Engineer: An arginine stands on an exposed strand of the target, between a leucine and a glutamate, at the heart of the site. The protein is a shikimate dehydrogenase substrate binding N-terminal domain-containing protein from the Terrabacteria group, and the binder is a nanobody.

The target sequence is: MTSSVFLLGDPVSRSLSPAMQNAAFAALGIDCRYVLREVDRAGLAGAMAELRADERILGANVTIPHKESVIAFLDDVDPQAARIGAVNTISRQGARLKGWNTDVG

The starting nanobody is: EVQLVESGGGLVQPGGSLRLSCTASGMIRSIDLMGWYRQAPGNQRELAATINRNGKIIYADSVKGRFTISRDKNTVYLQMNSLKPEDTAVYYCHLIFYLDEYSGRNYWGQGTQVTVSS

Numbering runs sequentially along each chain, with no antibody scheme. How do the two meet?

Analyst: Nothing here is measured: structures and outcomes alike are computed predictions. The binder's CDR3 runs alongside that strand, with Tyr102, Gly104 and Asn106 hydrogen-bonding backbone to backbone with target Leu36 and Glu38. The arginine, target Arg37, forms a salt bridge with binder Asp32. CDR2 and part of the framework cover the target helix carrying Gly46, Ala49, Glu50 and Ala53. Each step makes a change to the running best and is compared with it.

Engineer: What does p.Ile58Arg do in CDR2?

Analyst: It ranks lower. Ile58 rests against Ala49 and Ala53 of the target helix, and with arginine the complex cannot be placed reliably. Those small methyl groups probably suit a compact hydrocarbon better than a long, charged side chain.

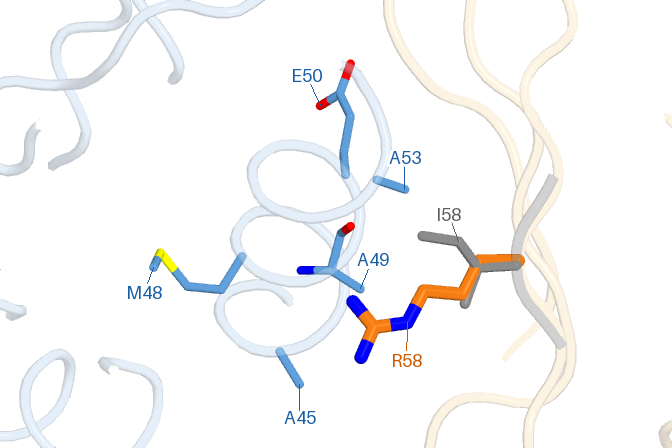
The p.Ile58Arg variant is laid onto the earlier pose near target Ala49, Glu50 and Ala53, with the old side chain gray, the new one orange and target residues blue. Here and below, any dashes link polar atoms that lie close in one sampled model; the description keeps to bonds found in a majority of the models.

Engineer: And p.Asn106Glu, in CDR3?

Analyst: That ranks higher and becomes the running best. Asn106 lies against target Glu38 and Val39. Glutamate keeps the backbone bond to Glu38 and the Val39 contact, and adds packing against target Asp40 and a hydrogen bond to its backbone. That bond may outweigh the like charges nearby, target Asp10 and Asp40. Elsewhere, binder Trp108 stops packing against Asp40, and binder Arg53 is no longer close to the similarly charged target Arg33.

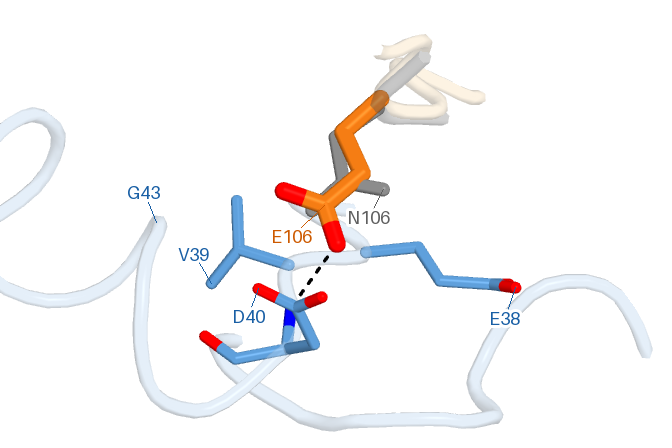
The p.Asn106Glu change is shown with target Glu38, Val39 and Asp40.

Engineer: With Glu106 carried forward, how does p.Ile96Phe fare?

Analyst: Far lower in the ranking. Ile96, at the base of CDR3, sits against target Arg37 and Val39. The phenylalanine variant has no dependable docking, so I can only infer that a rigid ring is too bulky there.

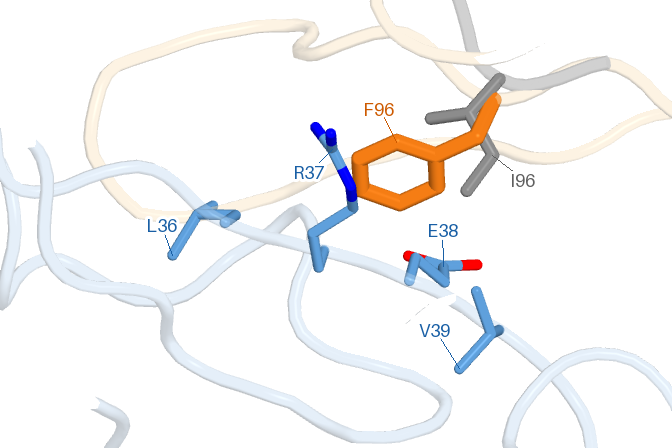
The p.Ile96Phe variant is overlaid on the earlier pose by target Arg37 and Val39.

Engineer: Further along CDR3, what about p.Tyr98Arg?

Analyst: This also ranks far lower. Tyr98 covers Val35 on the target strand, whereas arginine leaves the binder's position uncertain. It removes a ring and its hydroxyl while adding charge, and any of those could matter.

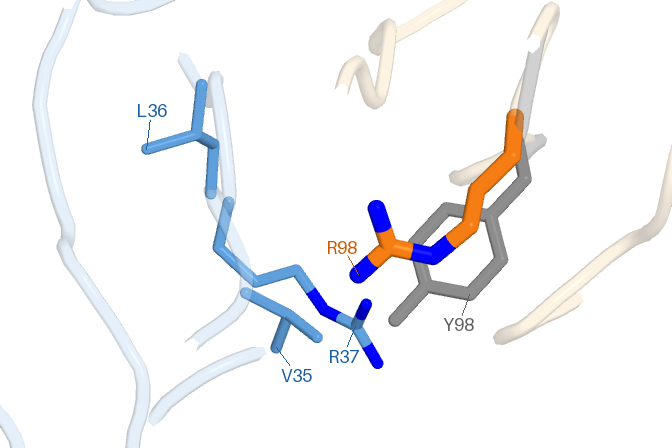
The p.Tyr98Arg variant appears on the earlier pose beside target Val35, Leu36 and Arg37.

Engineer: Suppose the charge at 106 is reversed, with p.Glu106Arg?

Analyst: The design ranks far lower. A positive charge looks attractive near target Asp10 and Asp40, yet no convincing complex emerges. Glu106 hydrogen-bonds to the backbone of Asp40, and arginine cannot accept a bond from a backbone amide as a carboxylate can. That may count for more than charge matching.

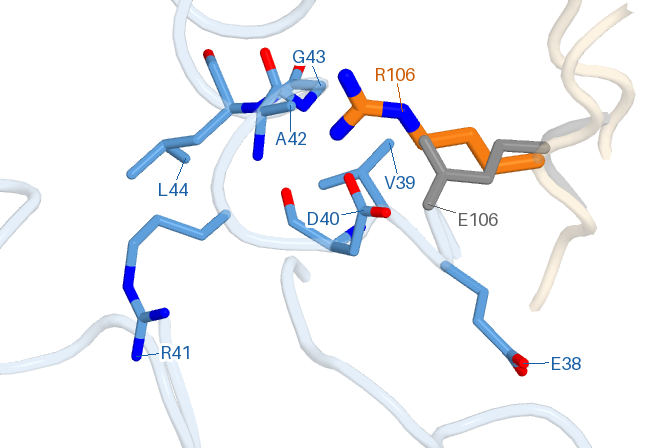
The p.Glu106Arg variant is set on the earlier pose near target Glu38, Val39 and Asp40.

Engineer: Where does p.Lys56Ala, in CDR2, land?

Analyst: Far lower than the running best. Lys56 lies against target Asp54, just past the helix, and the alanine variant lacks a trustworthy placement. Losing both reach and positive charge beside an acidic residue is a plausible cause.

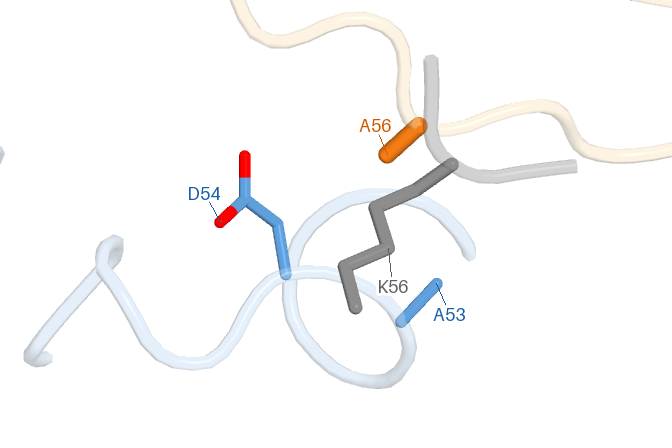
The p.Lys56Ala change is drawn with target Ala53 and Asp54.

Engineer: What happens with p.Tyr98Phe?

Analyst: It ranks far lower, though only a hydroxyl is removed. Phenylalanine should still be able to cover target Val35, but the prediction settles on no clear arrangement. The hydroxyl seems to matter, in a way the Val35 contact does not explain.

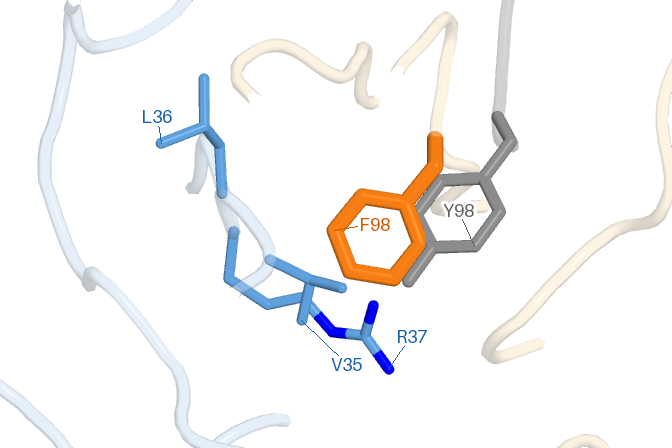
The p.Tyr98Phe variant is superimposed on the earlier pose next to target Val35 and Arg37.

Engineer: How about p.Gly104Glu, in CDR3?

Analyst: That step ranks far lower. Gly104 pairs through its backbone with target Leu36 and Glu38, and with glutamate the docking becomes unreliable. A carboxylate may be hard to accommodate against this partly hydrophobic strand, even with target Arg37 nearby.

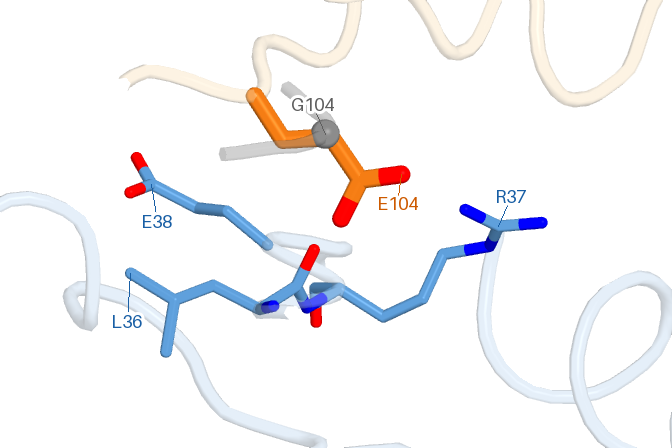
The p.Gly104Glu variant is laid over the earlier pose along target Leu36, Arg37 and Glu38.

Engineer: And its neighbor, with p.Ser103Trp?

Analyst: Tryptophan ranks far lower. Ser103 only grazes target Ser13 and Leu36, so there seems little to lose, but the variant yields no credible complex. Perhaps the broad double ring fits poorly between the target's loop and strand.

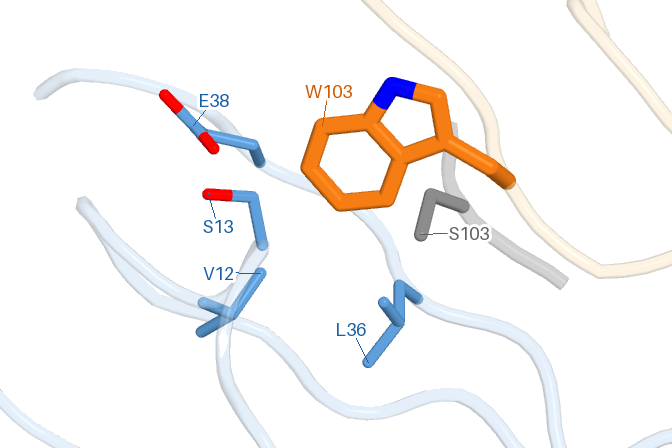
The p.Ser103Trp change is shown among target Val12, Ser13, Leu36 and Glu38.

Engineer: What comes of p.Lys56Asn?

Analyst: A far lower rank, with the binder's placement in doubt. Asparagine is polar, but short and neutral. Together with alanine, it suggests that the contact with target Asp54 depends on lysine's length, its charge or both.

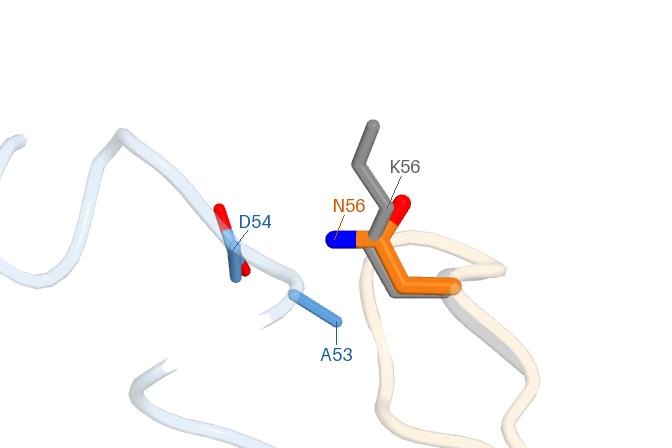
The p.Lys56Asn variant is placed on the earlier pose beside target Ala53 and Asp54.

Engineer: In CDR1, how does p.Leu33Phe compare?

Analyst: It ranks far lower. Leu33 leans on Glu50 of the target helix, and phenylalanine gives no well-defined complex. The ring may crowd the space between that helix and the strand.

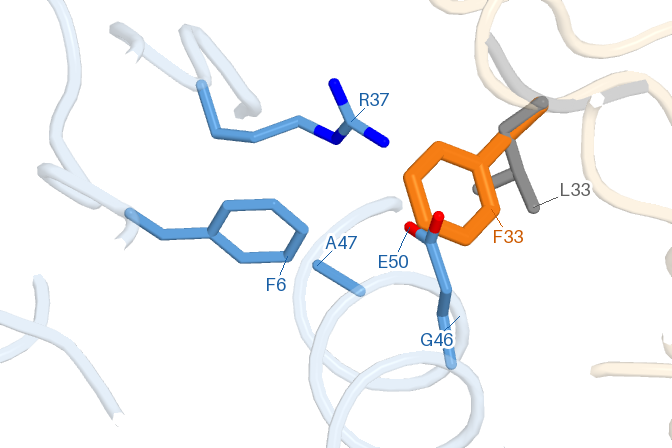
The p.Leu33Phe variant is overlaid on the earlier pose near target Phe6, Arg37 and Glu50.

Engineer: What does p.Ser103Tyr do?

Analyst: Tyrosine ranks higher, giving a new running best. Where serine hardly reaches target Ser13 and Leu36, the ring lies against both and against Glu38, to which it also hydrogen-bonds. Given the tryptophan result, a single ring with a polar tip seems to fit where bulk alone does not.

The surroundings shift too. Binder Tyr37 gains packing with target Gly43, and binder Trp108 trades Gly43 for Asp40. Binder Ile96 loses target Val39, and binder Arg53 is again near target Arg33.

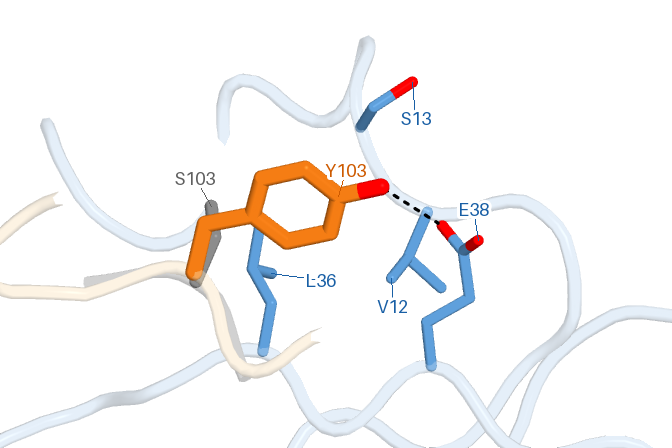
The p.Ser103Tyr change is drawn with target Ser13, Leu36 and Glu38.

Engineer: On the design with Glu106 and Tyr103, what about p.Gly104Val?

Analyst: It ranks far lower. Glycine's backbone bonds to target Leu36 and Glu38 give way to an uncertain docking. Valine branches right beside the backbone, which might disturb that close pairing.

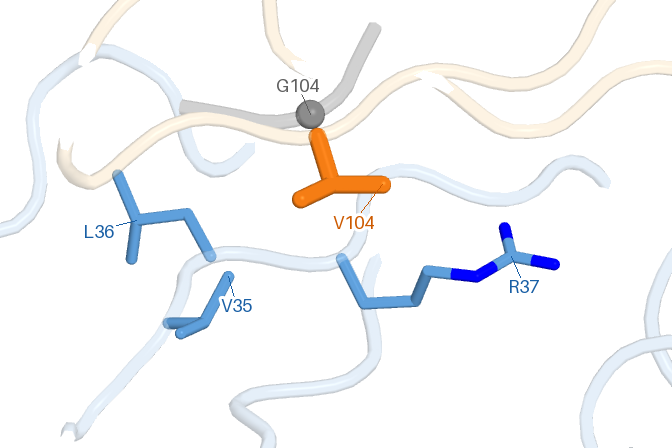
The p.Gly104Val change is shown along target Val35, Leu36 and Arg37.

Engineer: And p.Leu33Ile?

Analyst: The isomer ranks far lower. Leu33 by now only brushes target Arg37 and Glu50, and isoleucine does pack against Glu50. However, binder Asn52 loses its hydrogen bond and packing with Glu50, and binder Trp108 loses its hydrogen bond to target Asp40. Moving the branch point apparently improves the local contact at the expense of others.

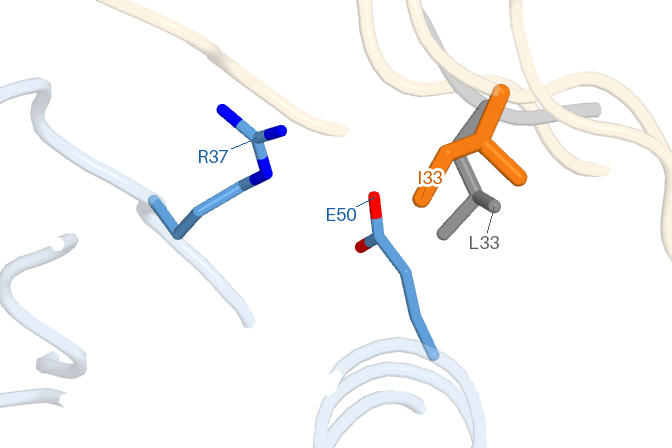
The p.Leu33Ile change appears with target Arg37 and Glu50.

Engineer: How does p.Ile58Arg do in this newer background?

Analyst: Here it ranks far lower. Ile58 still covers target Ala49 and Ala53, and arginine again prevents a reliable placement. The nearby target Glu50 does not appear to compensate for giving up that nonpolar fit.

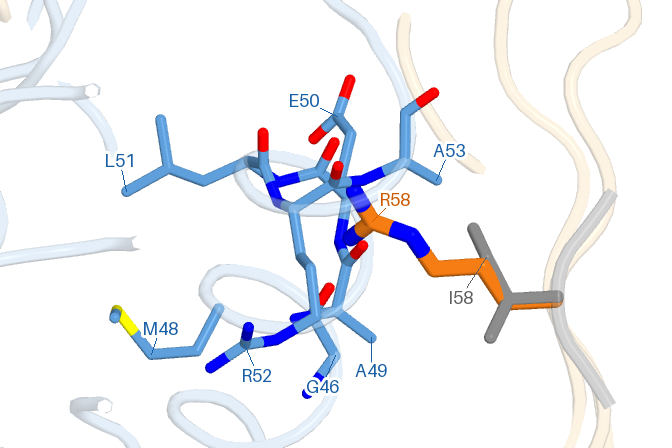
The p.Ile58Arg variant is laid onto the earlier pose beside target Ala49, Glu50 and Ala53.

Engineer: What is the result of p.Glu106Trp?

Analyst: The variant ranks far lower and has no dependable pose. Glu106 touches target Val39 and bonds to the backbones of Glu38 and Asp40. Tryptophan removes the like charge beside Asp40 but, like arginine, is large and lacks a side-chain acceptor, which may be why both suffer.

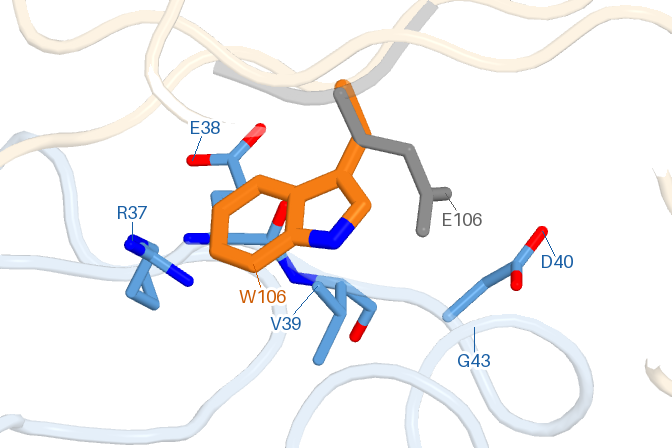
The p.Glu106Trp variant is set on the earlier pose by target Glu38, Val39 and Asp40.

Engineer: And p.Leu33Lys?

Analyst: Lysine ranks far lower. It could in principle pair with target Glu50, but leucine's light contacts include the positive target Arg37 as well, and no convincing complex forms. Since phenylalanine and isoleucine also rank far lower, leucine's particular shape may be what matters.

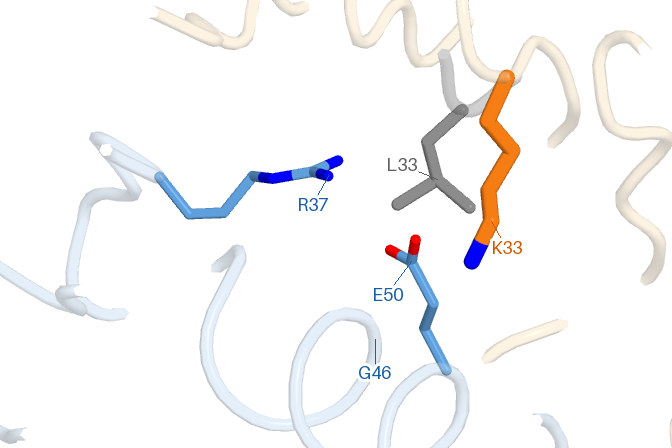
The p.Leu33Lys change is drawn with target Arg37, Gly46 and Glu50.

Engineer: How does p.Gly104Met fare?

Analyst: It ranks higher and becomes the running best. Methionine retains glycine's backbone bonds to target Leu36 and Glu38, and its side chain settles against target Phe6, Val35 and Arg37. Being neutral, flexible and unbranched, it can probably reach this patch without the drawbacks of glutamate or valine.

Binder Arg105 gains a salt bridge with target Glu38, while binder Glu106 gains packing and a backbone hydrogen bond there. Binder Tyr103 loses its hydrogen bond to Glu38, and binder Asp32 its salt bridge with Arg37. The like-charge approach of binder Arg53 to target Arg33 disappears.

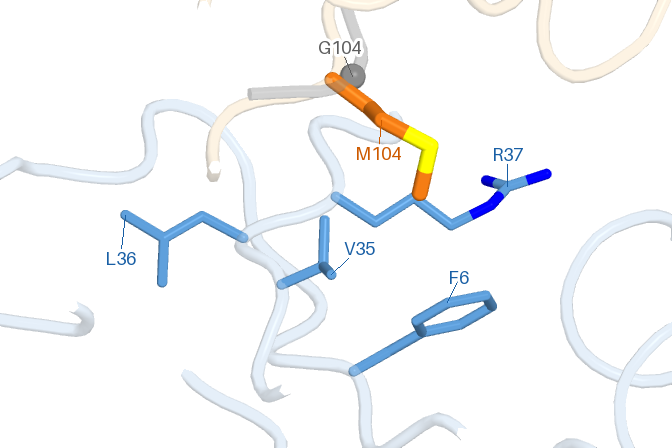
The p.Gly104Met change is shown with target Phe6, Val35, Leu36 and Arg37.

Engineer: Which design is best overall?

Analyst: The one carrying p.Ser103Tyr/p.Gly104Met/p.Asn106Glu. It ranks far higher than the start, and its interface is predicted with confidence.

Its sequence is: EVQLVESGGGLVQPGGSLRLSCTASGMIRSIDLMGWYRQAPGNQRELAATINRNGKIIYADSVKGRFTISRDKNTVYLQMNSLKPEDTAVYYCHLIFYLDEYYMREYWGQGTQVTVSS

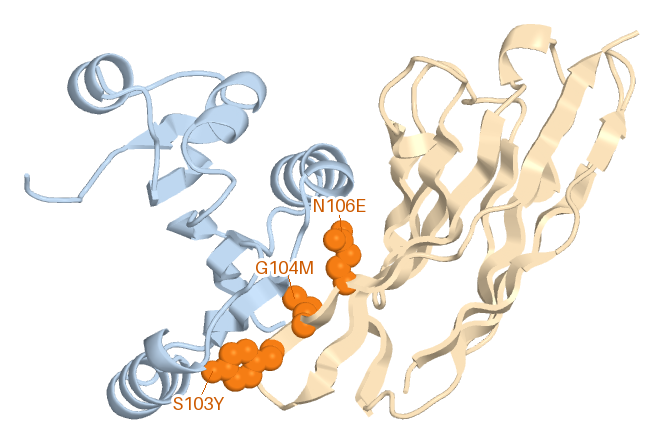
The whole final complex shows the target in pale blue and the binder in pale orange, with side chains that differ from the start as orange spheres.

Engineer: So what does this target want from a binder?

Analyst: The predictions favor a CDR3 that pairs backbone to backbone with target Leu36 and Glu38, with side chains filling the surface around that strand. At binder position 104 they favor a flexible hydrophobic chain reaching target Phe6, Val35 and Arg37. At 103 they favor tyrosine, which ends up against target Arg14, Pro18 and Leu36, hydrogen-bonded to the Arg14 backbone. At 106 they favor glutamate bonding to the backbone of target Asp40, despite the like charge.

They also favor keeping binder Leu33 by target Glu50, Lys56 by Asp54, Ile58 over the helix alanines and Ile96 against Arg37. Binder Tyr98 covers target Val35 and finally hydrogen-bonds to target Arg33, which may be why its hydroxyl matters. Binder Tyr102, Arg105 and Trp108 contribute contacts too, though no step tests them.

The predictions disfavor phenylalanine at binder positions 33 and 96, tryptophan at 103 and 106, valine or glutamate at 104, and short residues at 56. Even leucine to isoleucine at 33 and tyrosine to phenylalanine at 98 are costly. Although the site is rich in acidic residues, adding positive charge at 33, 58, 98 or 106 ranks lower every time.